# Substitutions in a minibinder against Ardenticatena maritima NifU

The target was a protein of the nitrogen fixation NifU family from Ardenticatena maritima.

Target sequence: MPMNRQEQLECILDHFERPRFRERLHEAPIVMQGHNPSCGDRVSVFVVLDDANQRLARMTWEGEGCTISQAAASLLAELVQGKRVDEVLAMDSRDFAAWFGEDVVSARLRCVMLPLYTLRLALRTSLNKETEADETDWAQFRQER

Starting binder: GEEDEKEIREKLKKIMKENGIVYEVSPNYKLKQLKTFMKDFLPYYKFFTEDDEEKYEKVKKQFDELIKEIEEIEEKQ

All structures and binding effects described here were computed, and none was measured.

## Step 1: F48->V

According to the structural model, F48->V decreased binding, so the starting design remained the incumbent. F48, in the binder's second helix, had lain against target N36, P37, R110, L114 and Y117. Valine reached only P37, and the neighboring binder F47 lost target M113 and Y117. The small side chain probably left this site underfilled.

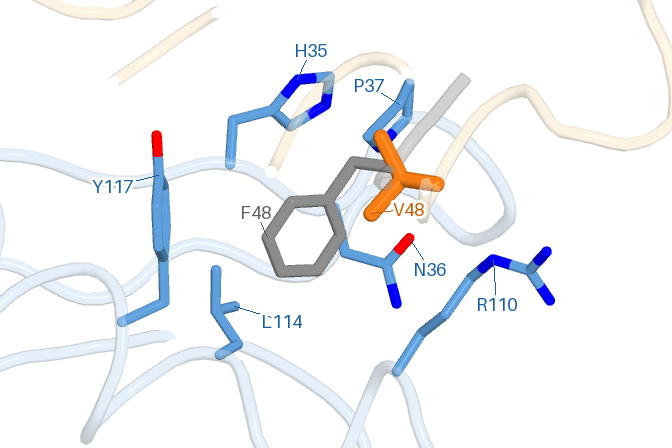
F48->V near target P37, R110, L114 and Y117, with the old side chain gray, the new one orange and target residues blue. Here and below, any dashes link polar atoms that lie close in one sampled model; a bond that most other predictions lack is treated as absent in the text.

## Step 2: T36->I and D40->V

The predicted effect of T36->I with D40->V was a large improvement, and this variant became the incumbent. In the second helix, binder T36 had hydrogen-bonded to target N128, whereas isoleucine rested against N128 and E130. Valine at binder position 40 kept aspartate's contact with target R124 and traded T131 for L121. Nonpolar side chains may be cheaper to bury here, though neither substitution was tested alone.

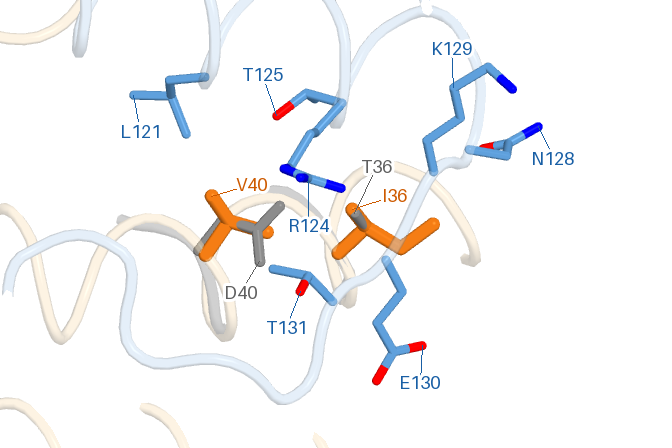
T36->I and D40->V with target L121, R124, N128 and E130.

## Step 3: F41->E, Y44->P and F48->Y

The variant with F41->E, Y44->P and F48->Y was predicted to bind far less tightly than the incumbent and was discarded. Binder F41 and Y44 had both touched target L121, while Y44 and F48 shared target Y117. The variant could not be placed reliably, so its contacts were unknown. Proline may have disrupted the helix, but the cause was not isolated.

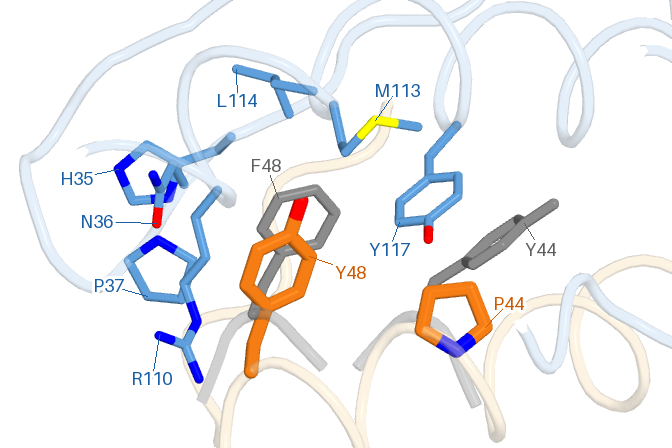
F48->Y and Y44->P with target N36, R110, L114 and Y117.

## Step 4: Y23->D

For predicted binding, Y23->D was about neutral, and the incumbent stayed. The binder's loop tyrosine had covered target Q33, G34 and L121, while aspartate only grazed Q33, G34 and H35. A new backbone hydrogen bond from binder P43 to target T136 may have offset the loss.

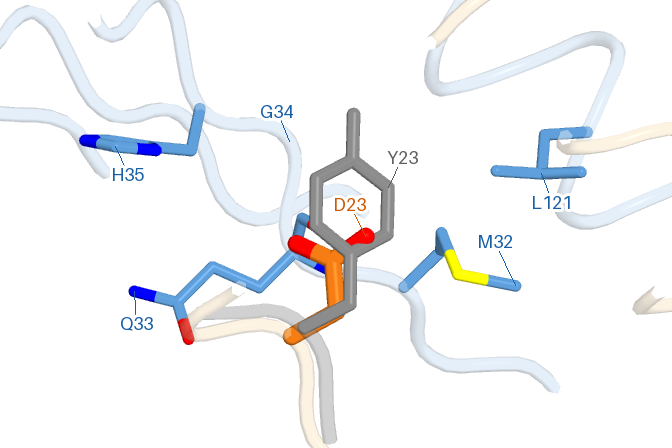
Y23->D with target Q33, G34, H35 and L121.

## Step 5: V22->F

Benchmarked against the incumbent, the V22->F variant ranked higher for predicted binding and replaced it. Both side chains at this loop position touched target H35, but an aromatic ring plausibly offered histidine a broader surface. Binder Y23 also gained a hydrogen bond to the target H35 backbone, and binder F48 regained a backbone hydrogen bond with target S38.

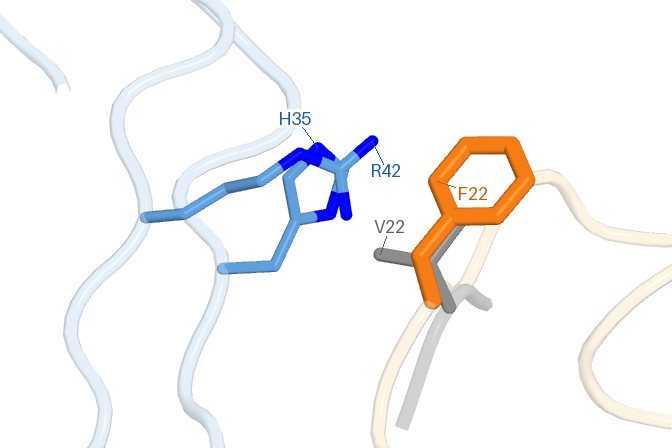
V22->F with target H35 and R42.

## Step 6: F41->W, F47->H and F48->Y

With F41->W, F47->H and F48->Y, computed affinity went sharply down, and the variant was dropped. Binder W41 still met target L121. Histidine at binder position 47, however, gave up target L109, M113, Y117 and T136, and tyrosine at 48 lost target L114 and Y117. Thinner hydrophobic packing was the likely cost.

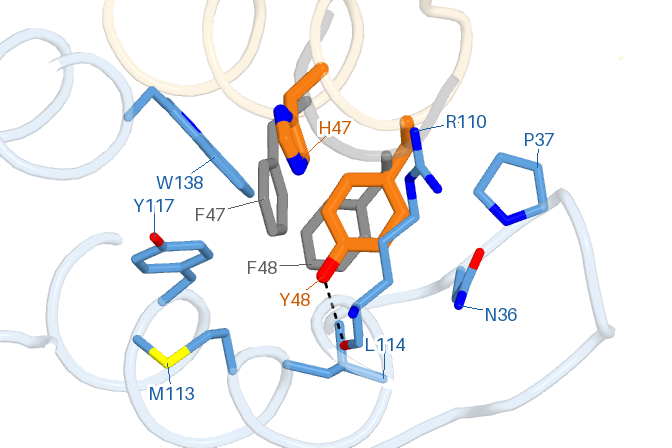
F48->Y and F47->H with target R110, M113, L114, Y117 and W138.

## Step 7: F47->H

According to the model, F47->H alone greatly decreased binding, leaving the incumbent in place. Binder F47 had nestled among target L109, R110, M113, Y117, T136 and W138. Histidine retained only W138 and a backbone hydrogen bond to R110. A smaller, polar ring apparently suited this largely hydrophobic pocket poorly, which could by itself account for the previous step.

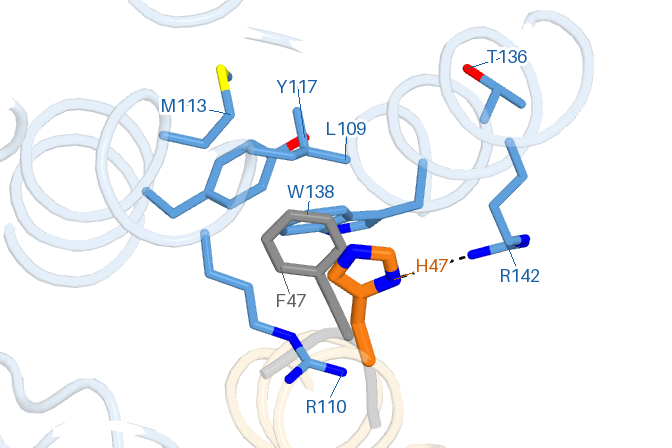
F47->H with target L109, R110, M113, Y117 and W138.

## Step 8: F47->E and E50->M

The computed effect of F47->E with E50->M was a large reduction in binding, and neither was kept. Binder E47 touched only target W138. In the following binder loop, E50 had leaned on target R110, while methionine merely brushed R110 and R142. The result fitted the pocket's apparent need for a nonpolar ring, although methionine may have contributed.

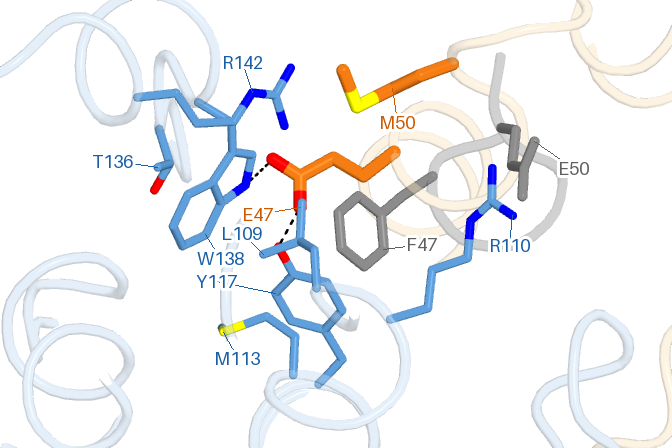
F47->E and E50->M with target R110, M113, W138 and R142.

## Step 9: F37->Y

The F37->Y variant was expected to bind about as tightly as the incumbent, which was retained. Either ring, projecting from the second helix, met target M32, L121 and T125, so the hydroxyl seemed tolerated. Binder Y23 lost target Q33, G34 and its hydrogen bond to H35 without an evident net penalty.

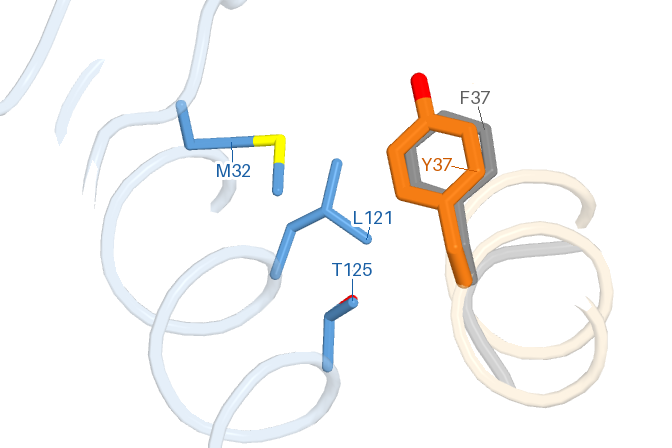
F37->Y with target M32, L121 and T125.

## Step 10: Y23->F

For modelled binding, Y23->F was detrimental, and tyrosine stayed. Phenylalanine kept target Q33, G34 and L121 and added M32, but lost H35 and the hydrogen bond to its backbone. The missing hydroxyl was a possible cause. Yet that bond had vanished harmlessly with F37->Y, and aspartate had been tolerated here before it formed, so the contacts gave only a partial explanation.

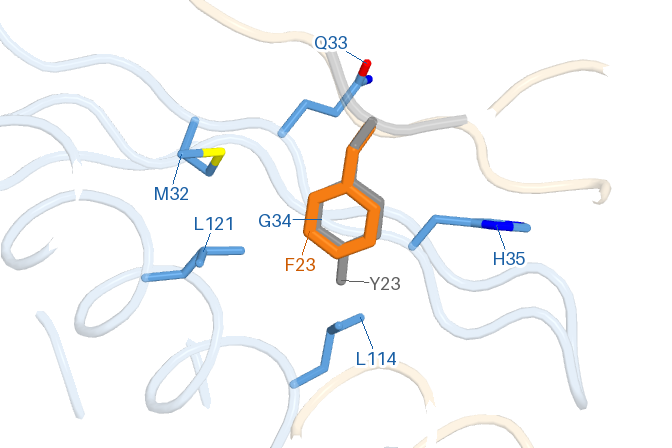
Y23->F with target M32, Q33, G34, H35 and L121.

## Step 11: E24->T, P43->K and Y44->D

The variant combining E24->T, P43->K and Y44->D ranked higher for predicted binding and became the incumbent. Binder E24 had hardly reached the target. Threonine lay against target M32 and hydrogen-bonded to the Q33 backbone, while binder G20 and F22 gained backbone hydrogen bonds along the same strand.

In the helix, binder P43 had been peripheral, whereas lysine touched target A133 and formed a salt bridge with E135. Binder D44 kept only target Y117, surrendering L121, E135 and T136. Better strand pairing, the new charge pair or proline's removal could each have helped.

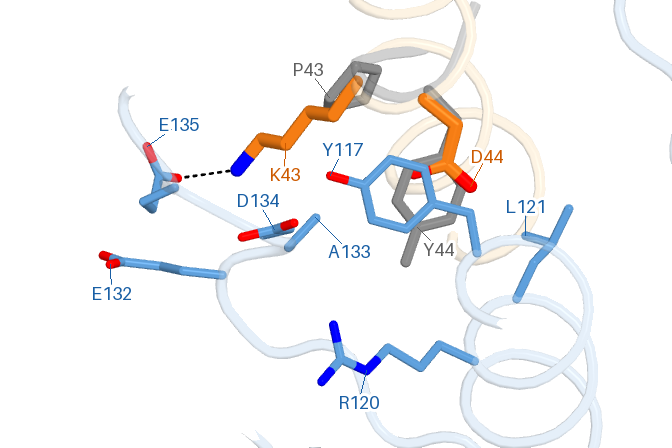
Y44->D and P43->K with target Y117, L121, A133 and E135.

## Step 12: F22->Y and T24->E

Computed affinity fell with F22->Y and T24->E, so the incumbent stood. Binder Y22 touched target Q33, H35 and R42 but lacked the backbone hydrogen bonds F22 had made. Binder E24 kept a backbone bond to target Q33 and lost M32. The loop's fit to the strand had apparently loosened, through either substitution or both.

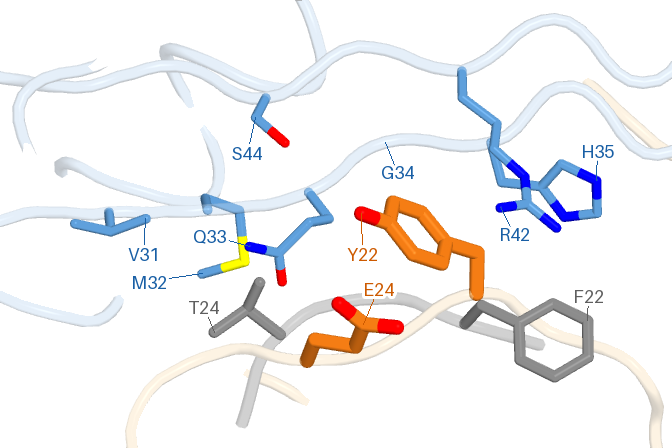
F22->Y and T24->E with target M32, Q33, H35 and R42.

## Step 13: K55->L

According to the model, K55->L left binding essentially unaffected, and it was not adopted. Lysine, in the binder's third helix, had only skimmed target P37, and leucine made no lasting contact. The position probably lay too far out to matter.

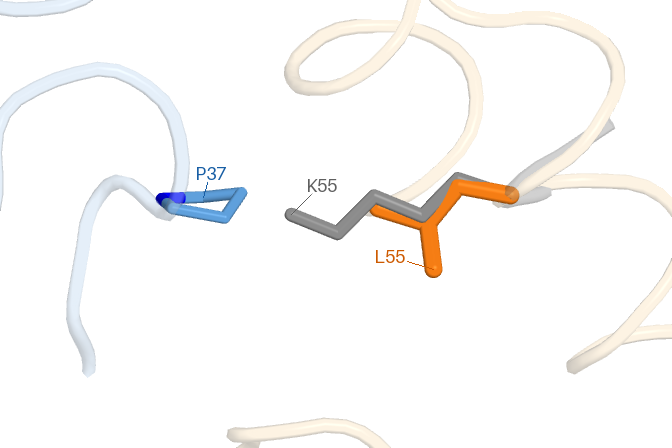
K55->L with target P37.

## Step 14: K39->R, F41->D and E50->L

The predicted effect of K39->R, F41->D and E50->L was a large reduction, and the incumbent was kept. Binder R39 preserved lysine's salt bridge with target E130, and position 41 remained marginal to target L121. Binder L50 forfeited glutamate's salt bridge with target R142, and the distant F22 and Y23 lost hydrogen bonds to the target strand. Both the lost charge pair and a shifted binder may have contributed.

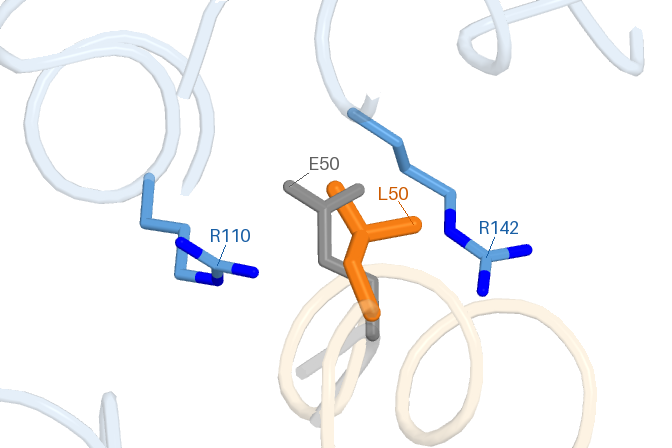
E50->L with target R110 and R142.

## Step 15: K43->L

The K43->L variant was predicted to bind about as tightly as the incumbent, so lysine stayed. Leucine exchanged the salt bridge with target E135 for packing along A133, D134 and E135. A positive charge thus seemed optional at binder position 43.

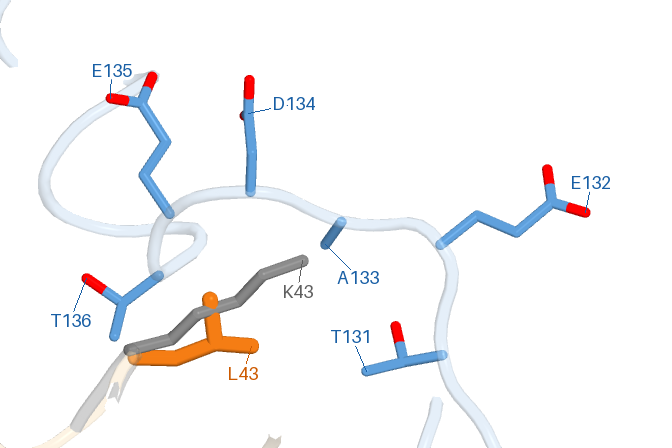
K43->L with target A133, D134 and E135.

## Step 16: K32->E, Q33->Y and D51->Y

For predicted binding, K32->E, Q33->Y and D51->Y together were strongly detrimental, and none was carried forward. Early in the second helix, binder E32 retreated from target N128, and Y33 lost glutamine's hydrogen bonds to the target T125 and S126 backbone. Binder Y51 gave up aspartate's salt bridge with target R110. Removing polar anchors at both ends of the helix probably outweighed a new salt bridge between binder D44 and target R124.

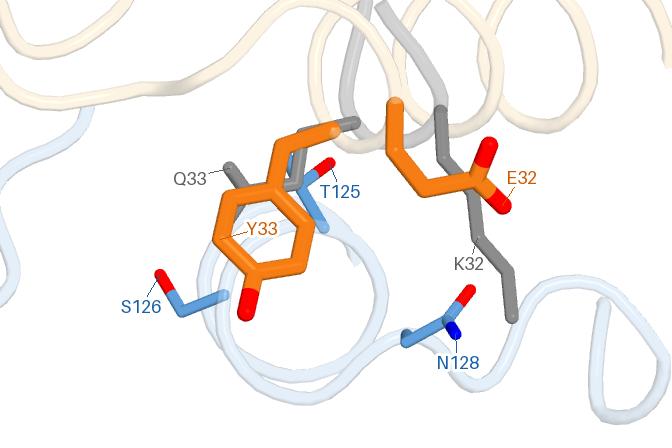
Q33->Y and K32->E with target T125, S126 and N128.

## Step 17: T24->E, I36->T and F37->Y

The variant with T24->E, I36->T and F37->Y ranked below the incumbent for predicted binding and was set aside. Binder T36 kept target N128 and E130 and restored a hydrogen bond to N128, while Y37 added target T125. Binder E24 again lost target M32, and G20 and F22 lost their backbone bonds to the strand. Since F37->Y had earlier been neutral, the two reversions were the likelier causes.

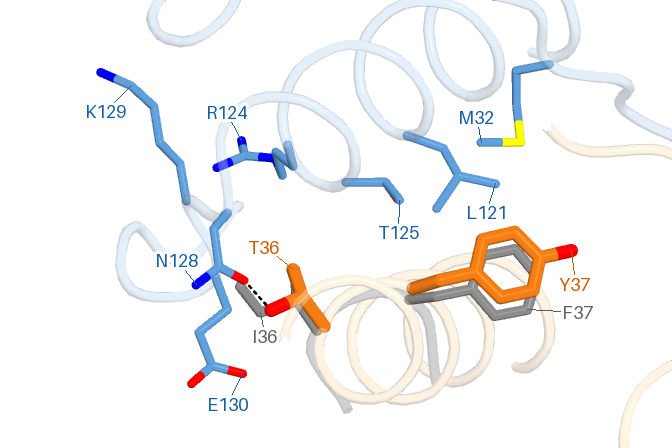
I36->T and F37->Y with target M32, L121, T125, N128 and E130.

## The resulting design

The best design came from step 11 and carried V22->F, E24->T, T36->I, D40->V, P43->K and Y44->D. It was predicted to bind far better than the starting binder, with a confidently modelled interface.

Final binder: GEEDEKEIREKLKKIMKENGIFYTVSPNYKLKQLKIFMKVFLKDYKFFTEDDEEKYEKVKKQFDELIKEIEEIEEKQ

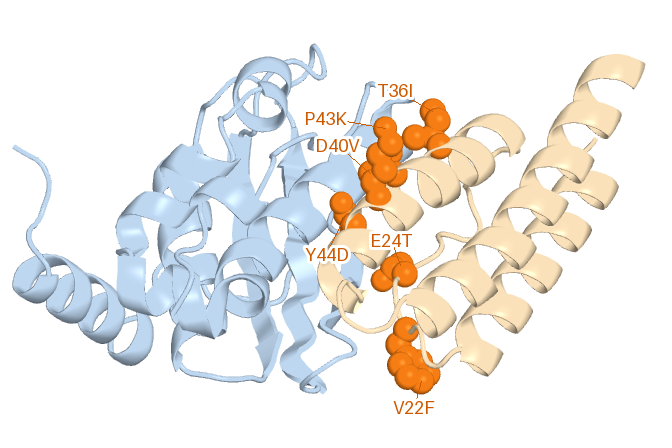
The final complex, with the target pale blue, the binder pale orange and the side chains that differ from the start as orange spheres.

## What this target wants from a binder

The predictions most clearly favored phenylalanine at binder positions 47 and 48, filling the region around target L109, R110, M113, L114 and Y117. Farther along the helix, they favored nonpolar I36 and V40 as a pair, and accepted either phenylalanine or tyrosine at 37.

Against the target's M32 to H35 strand, the preferred binder loop held F22, Y23 and T24, with F22 supported by a single substitution and T24 only by combinations. Binder Q33 and acidic E50 and D51, the latter two facing target arginines, also appeared worth keeping, though they were changed only in groups. Binder positions 43 and 55 tolerated leucine.

The predictions argued against polar residues at binder position 47, valine at 48 and phenylalanine at 23. Less certainly, they disfavored glutamate at 24 and proline within the binding helix.